# Designing a minibinder for a Rieske domain-containing protein from Leadbetterella byssophila

Target sequence: MKKALIPLLALFLLSCEEGTLPDPSPGNPDALNLSLDLDHSEYSKLRTVGQSHLLVKEKIIVARIEGNNFKAVSGYCPSDGITPITYNSSNKTFSCSKDNITYDLDGKAKSGGNHLTAYKAWFVVNNSNGIVRIAEN

Starting binder: MSIAEERKAFRAEFKEKLDELKALIEELRDYLIPKHLKFYRERAAELQSAYDYLKTMSVKEYLDNRENLGMKLSDILKYVIGLREKRRRRNQ

This is the structural model for those sequences.
């Protein structure tokens, strides 16, 4: 079947801002599927662009890059599993101070070393501060 | 179609699908384990909150979010329809 309209619509989806990219498996309750209600005080840092929040239990760091664009990667240095990863808003990178390694927003090490795991993160608008959803890639 | 007309149509279709999702979750409430029932009810509540905001969000917010919201609702609904089909086959 010739479905030219669908390919054209998919091109528009590919040009959307990163913070709105969907997770194709949001209906699977057994996959990693976190919901961060930004009205909850625990997540209040994520109301501000350039801020981040460390999910200690899940070992994930979540950063608000710009607007409603979020990125989420492993929250601890690969070398020791205990030193927190930090987000640097000035150059939009993550870093491990233990190993002096900088990572891009997809968790790729810039200078060598092990990469961080990257997660899908997306924003759901509401009448308040919104919700950030996080799932495995 | 104008942005205003498209937005009104999108909101109506979203509501129809959201009502269907809520009805299916409750239809399946005795089939789903409590953890999964809670999960789907929470997803529906999030989508209800987004639906309520569709009337008042800015044009920029609407354009930036309409496709993601529509796809998320459709994907969850598709998954829950699959669960109803799974229950139907088990009952055969």
């Amino acid at each position: 079947m010739k479905k030219a309209l669908i390919p054209l619509l998919a091109l528009f989806l590919l040009s959307c801002e990163e913070g709105t990219l969907p997770d194709p498996s949001p209906g699977n309750p057994d996959a990693l599927n976190l919901s961060l209600d930004l009205d909850h005080s625990e997540y209040s840092k994520l109301r501000t662009v350039g801020q981040s929040h460390l999910l200690v239990k899940e070992k994930i760091i979540v950063a608000r890059i710009e607007g409603n664009n979020f990125k989420a990667v492993s929250g601890y240095c690969p070398s020791d599993g205990i030193t927190p990863i930090t987000y640097n808003s000035s150059n939009k990178t993550f870093s491990c101070s233990k190993d002096n390694i900088t990572y891009d927003l997809d968790g790729k090490a810039k200078s060598g070393g092990n990469h961080l795991t990257a997660y899908k993160a997306w924003f759901v608008v509401n009448n308040s501060n919104g919700i950030v959803r996080i799932a495995e890639n | 179609m104008s942005i205003a007309e498209e937005r009104k149509a999108f909101r109506a279709e979203f509501k129809e699908k959201l009502d269907e999702l809520k009805a299916l979750i409750e239809e399946l409430r005795d089939y789903l384990i409590p953890k999964h029932l809670k999960f789907y009810r929470e997803r529906a509540a999030e989508l209800q909150s987004a639906y309520d905001y569709l009337k008042t969000m800015s044009v920029k917010e609407y354009l930036d979010n309409r496709e993601n919201l529509g796809m998320k609702l459709s994907d969850i609904l598709k998954y829950v329809i699959g669960l109803r089909e799974k229950r139907r086959r088990r009952n055969q």

All structures and binding effects here are computed predictions, not measurements.

## 1. What happens when the binder receives F39M, Y53F, N68Y and D75N?

Predicted affinity decreases sharply, so the starting binder remains the working design. Its Phe39 rests on the target's Gly27–Pro29 loop and Asn33, and its Tyr53 on the target's Val125–Asn127; the other two positions hardly reach the target. The mutant cannot be placed reliably, leaving its contacts unknown.

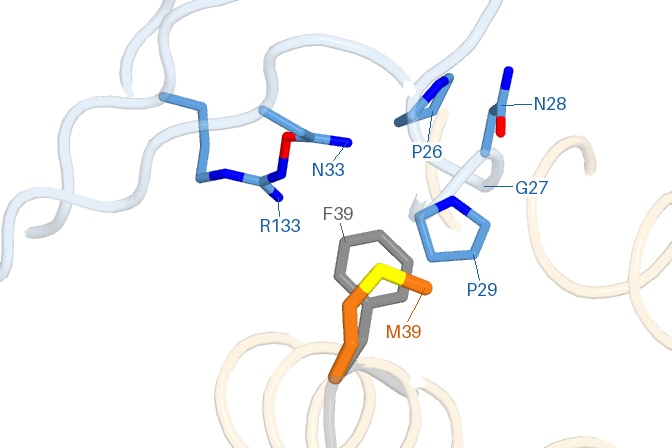
F39M overlaid on the earlier pose near target Pro26–Pro29 and Asn33, with the old side chain gray, the new one orange and target residues blue. These views use one predicted model apiece and draw its polar contacts as dashes; a bond that most other predictions lack is treated as absent in the text.

## 2. How does a mutant with Y53F, E67S and L69V fare?

Its predicted affinity decreases, and its pose is uncertain. Binder Tyr53 and Leu69 both lie against target Val125, while Glu67 has no lasting contact. Removing a hydroxyl and shortening the leucine may loosen this patch.

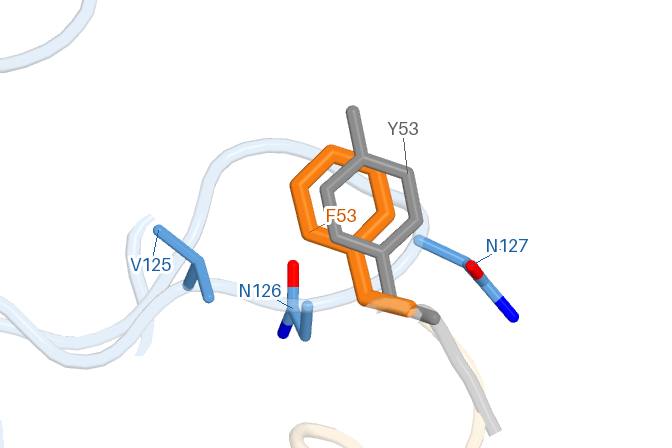
Y53F overlaid on the earlier pose beside target Val125–Asn127.

## 3. What do D52Y, M57F, N68Y and D75Y do together?

They bring a large decrease in predicted affinity. Of the four original residues, only Met57 makes substantial contact, with target Val125. Four new aromatic rings may crowd the interface, but there is no dependable pose to confirm this.

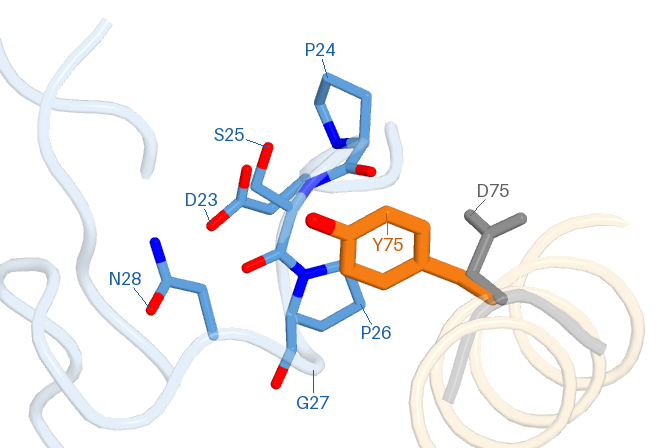
D75Y overlaid on the earlier pose near target Asp23–Asn28.

## 4. What is the effect of Y53Q alone?

Predicted affinity decreases. The mutant's placement is unclear, but glutamine probably cannot replace the broad ring that binder Tyr53 lays across the target's Val125–Asn127 loop.

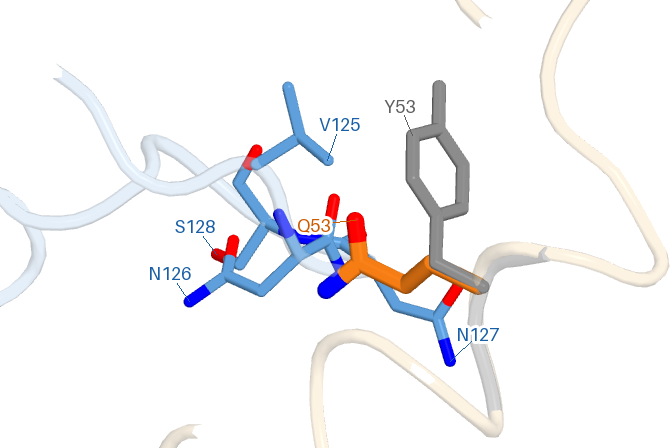
Y53Q overlaid on the earlier pose beside target Val125–Ser128.

## 5. What follows from F39L, M57L, N65L and Y79L?

A steep decrease in predicted affinity follows, with no convincing pose. Binder Phe39 and Tyr79 both cover target Gly27 and Asn28, while Met57 and Asn65 meet target Val125. Leucine is hydrophobic but may fit poorly where flat rings lay.

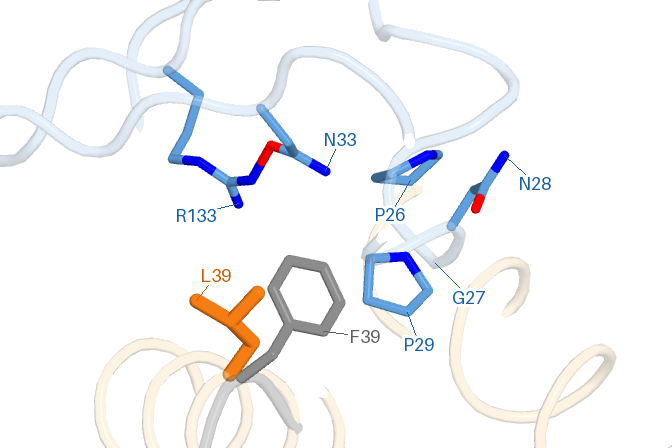
F39L overlaid on the earlier pose near target Pro26–Pro29 and Asn33.

## 6. How does the design respond to Y40R?

This single substitution greatly decreases predicted affinity. Binder Tyr40 hydrogen-bonds to the backbone of target Gly27 and sits against Gly27 and Pro29. Flexible, charged arginine presumably cannot reproduce that fit, though its own position is unresolved.

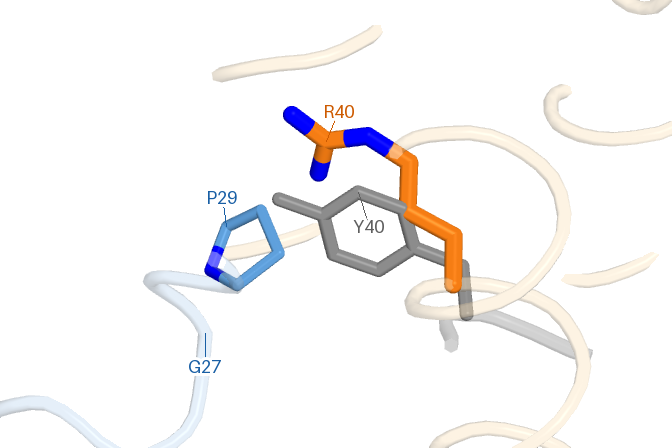
Y40R overlaid on the earlier pose beside target Gly27 and Pro29.

## 7. What about F39N, Y40L, E46K and D64N?

Predicted affinity decreases heavily, and no trustworthy pose emerges. Two rings that cover target Pro29 disappear. So does binder Glu46, which hydrogen-bonds to target Ser35 and forms a salt bridge with Arg133; lysine could repel that arginine. Binder Asp64 has no regular partner.

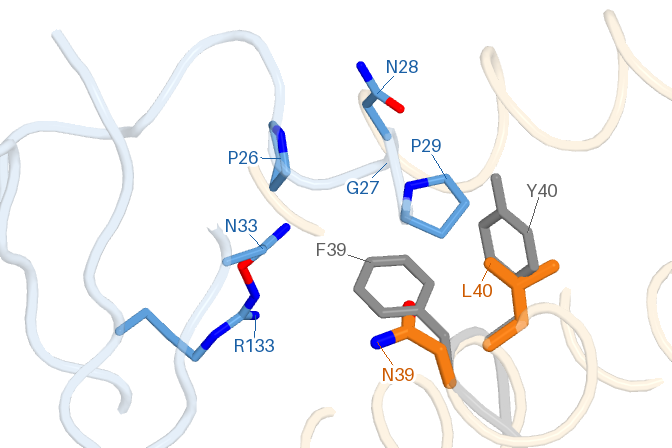
F39N and Y40L overlaid on the earlier pose near target Pro26–Pro29 and Asn33.

## 8. How do Y53I, M57I, D75V and Y79F perform?

The mutant shows a large decrease in predicted affinity and cannot be positioned with confidence. Branched isoleucines may fit target Val125 less well than Tyr53 and Met57. Tyr79 also loses its hydroxyl near target Asn28, so the cause remains open.

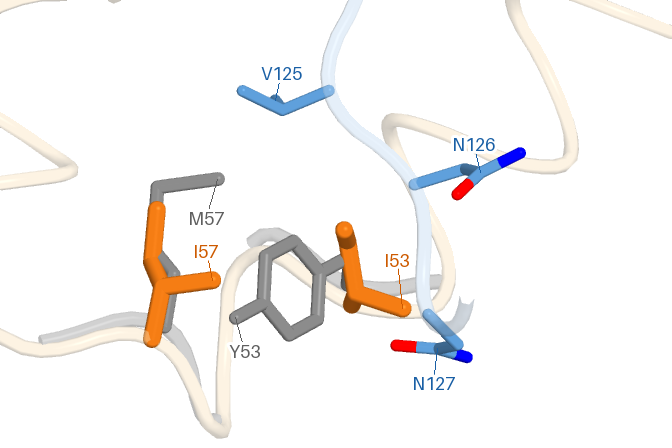
Y53I and M57I overlaid on the earlier pose beside target Val125–Asn127.

## 9. What comes of F39L, Y40H, S49H and Y53W?

Predicted affinity decreases markedly. Three aromatic contact residues change at once, along with Ser49, which only grazes target Asn126. The pose is unreliable, but keeping rings at binder positions 40 and 53 is not enough in this combination.

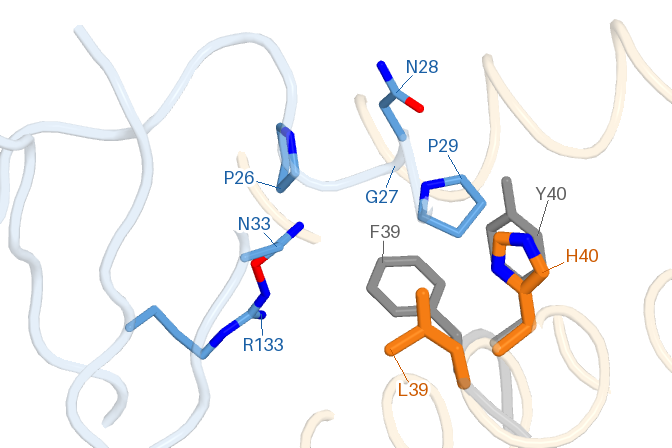
F39L and Y40H overlaid on the earlier pose near target Pro26–Pro29 and Asn33.

## 10. What does R43W do?

Predicted affinity increases greatly, and this mutant becomes the working design. Binder Arg43 lay against target Arg133, pairing two positive charges. Tryptophan keeps that contact, adds packing with target Pro26 and Trp122, and hydrogen-bonds to the Pro26 backbone. Relief of repulsion probably helps, outweighing the loss of Tyr40's hold on target Gly27 as the binder shifts.

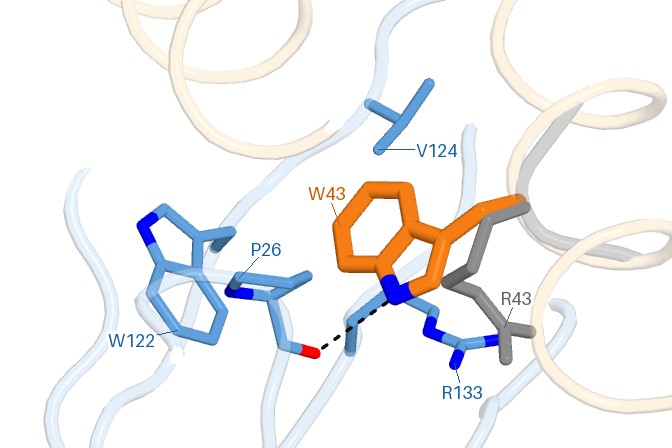
R43W near target Pro26, Trp122 and Arg133, with the old binder overlaid on the new pose.

## 11. How does K72E affect the design?

It increases predicted affinity and is carried forward. Binder Lys72 touched target Trp122 and hydrogen-bonded to the Ser25 backbone. Glutamate instead hydrogen-bonds to Trp122 and forms a salt bridge with target Arg133, a charge match that plausibly explains the gain. The pose moves again: Tyr40 regains its bond to target Gly27, while Trp43 loses its bond to Pro26.

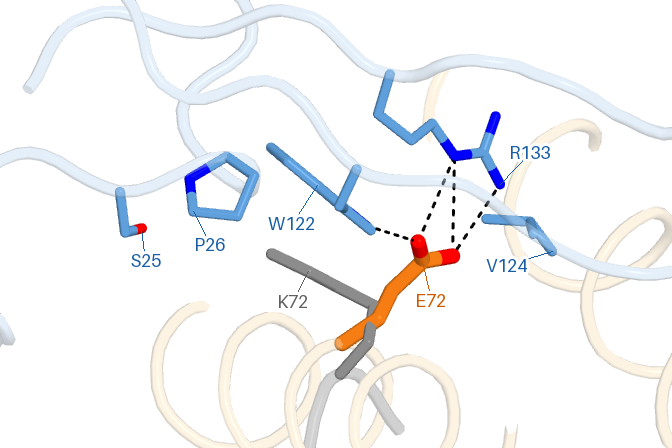
K72E among target Ser25, Pro26, Trp122 and Arg133.

## 12. What results from W43R, D75E, Y79E and R87K?

Predicted affinity increases, and all four enter the working design. Arg43 returns beside target Arg133, where binder Glu46 and Glu72 may now jointly offset the repulsion. The longer Glu75 rests on target Pro26, which aspartate only brushed. Glu79 keeps target Gly27 but loses Asn28, and Lys87 stays clear of the interface.

In the shifted pose, binder Met71 and Glu72 settle against target Trp122. No single substitution can be credited.

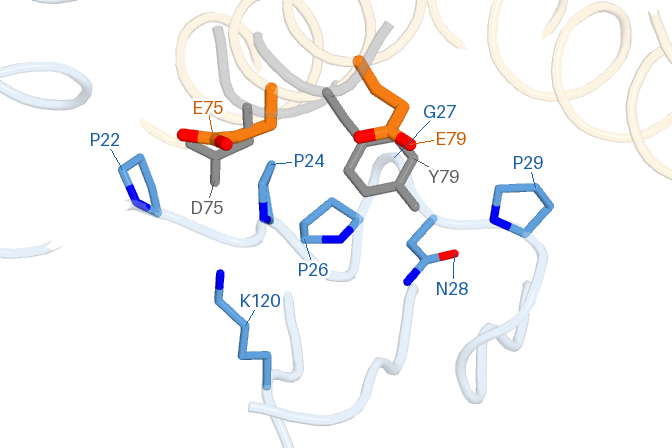
Y79E and D75E near target Pro24 and Pro26–Pro29.

## 13. What do E13R, D64L and E79R change?

Predicted affinity stays about level, so the working design stands. Arg79 adds contact with target Leu21 and a hydrogen bond to Asn28. Arg13 engages target Phe12, Leu13 and Ser15 as the pose shifts, while Leu64 has no stable partner. These extra contacts bring no clear predicted benefit.

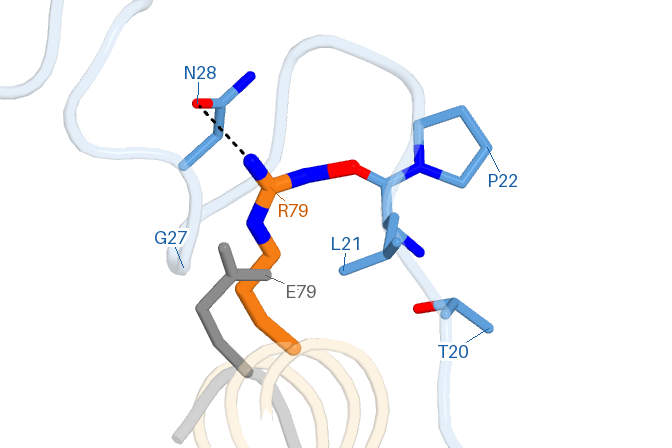
E79R near target Leu21, Gly27 and Asn28.

## 14. What happens with R41K?

Predicted affinity is essentially unchanged, and the substitution is not kept. Both side chains are positive, and neither makes sustained contact with the target.

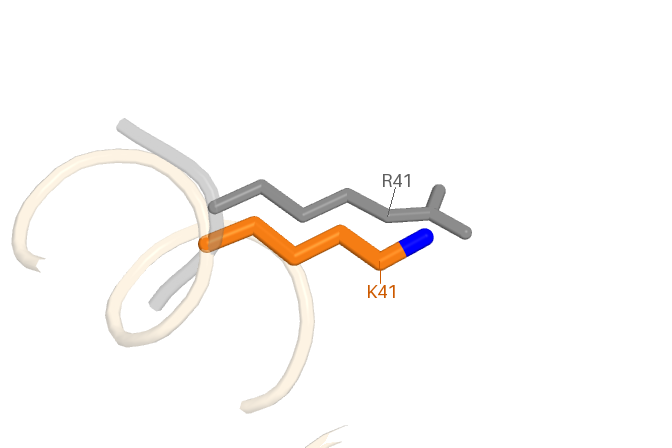
R41K, with no target residue close enough to be drawn.

## 15. How do F10W, D64Q and M71Y fare?

Predicted affinity decreases sharply. Binder Phe10 touched target Pro7, and Met71 lay against target Trp122; the larger replacements keep neither contact, and the pose shifts. Position 64 remains peripheral. Lost packing on Trp122 is a plausible cause, although M71Y is not tested alone.

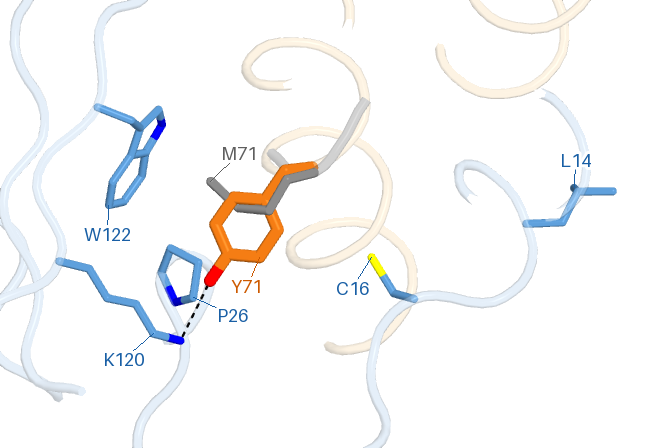
M71Y near target Pro26, Lys120 and Trp122.

## 16. What is the result of N65S, N68P and E79Y?

The three increase predicted affinity and join the working design. Restored Tyr79 spreads over target Ser25, Gly27 and Asn28 and hydrogen-bonds to Asn28, whereas glutamate met only Gly27. Pro68 keeps contact with target Trp122 but loses a hydrogen bond to the Phe123 backbone. Ser65 gives up a hydrogen bond to the target's Asn68 and most contact with Val125.

The binder shifts, bringing Leu69 onto target Val124. Better packing may outweigh the lost bonds, but the contributions cannot be separated.

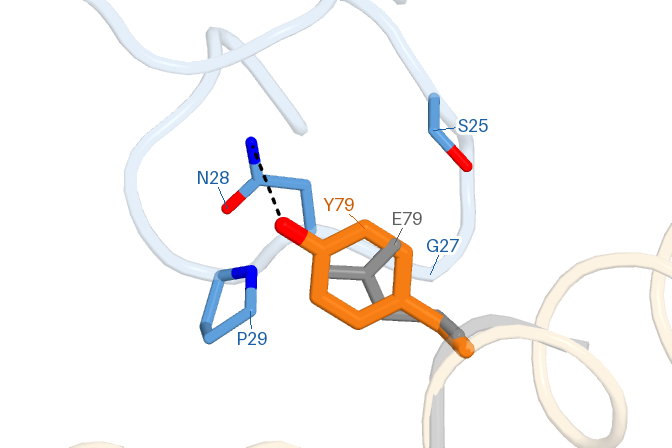
E79Y beside target Ser25 and Gly27–Pro29.

## 17. What do E46V, A50R and E75D do?

Predicted affinity decreases steeply, and the pose becomes uncertain. Valine cannot form binder Glu46's salt bridge with target Arg133. Arginine adds bulk and positive charge where Ala50 skimmed target Val124 and Val125, and the shorter Asp75 may fall short of target Pro26. Any of these could contribute.

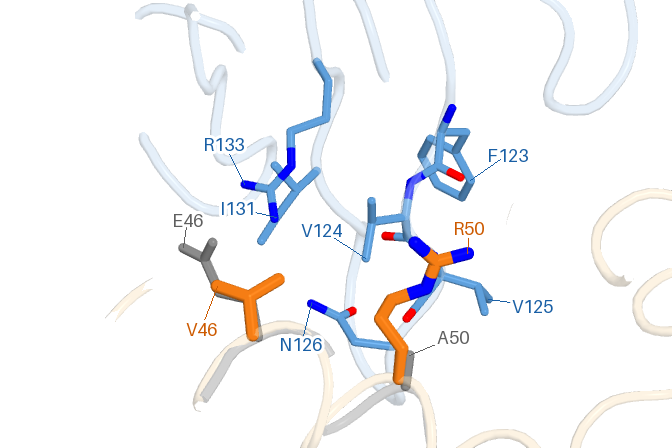
E46V and A50R overlaid on the earlier pose near target Val124, Val125, Ile131 and Arg133.

## 18. What is the effect of P68D?

Predicted affinity barely moves, so proline stays. Aspartate also lies against target Trp122, and binder Ile76 gains contact with target Pro26. Position 68 appears to tolerate quite different small side chains.

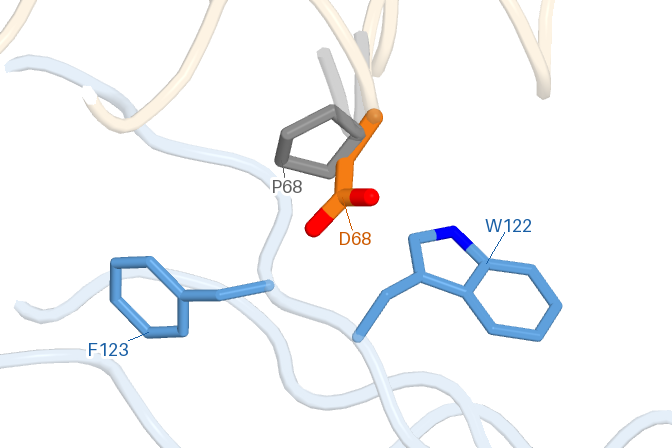
P68D beside target Trp122 and Phe123.

## What does this target want from a binder?

Mutant 16 is the best design overall, with a confidently modelled interface and much higher predicted affinity than the start. It retains N65S, N68P, K72E, D75E and R87K.

Final binder: MSIAEERKAFRAEFKEKLDELKALIEELRDYLIPKHLKFYRERAAELQSAYDYLKTMSVKEYLDSREPLGMELSEILKYVIGLREKKRRRNQ

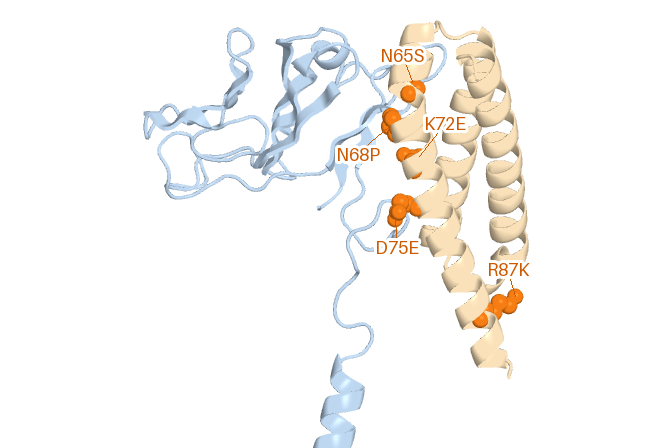
The final complex, with the target pale blue, the binder pale orange and side chains that differ from the start as orange spheres.

The predictions favor aromatic side chains against two target loops. Binder Phe39, Tyr40 and Tyr79 cover the Ser25–Pro29 stretch, with both tyrosines making hydrogen bonds, while Tyr53 covers Val125–Asn127. Single substitutions support Tyr40 and Tyr53 most directly. Binder His36 adds a hydrogen bond to target Asp30, and Glu75 reaches target Pro26.

Around target Arg133, the predictions favor glutamates at binder positions 46 and 72. With both present, Arg43 is accommodated and hydrogen-bonds to target Ser35 and the Asn33 backbone. Target Trp122 and Val124 take close packing from a small residue at binder position 68 and from hydrophobic Met71 and Leu69.

The predictions argue against unbalanced positive charge near target Arg133 and against stripping the rings from binder positions 40 and 53. With less certainty, they also disfavor bulky replacements at positions 50 and 71.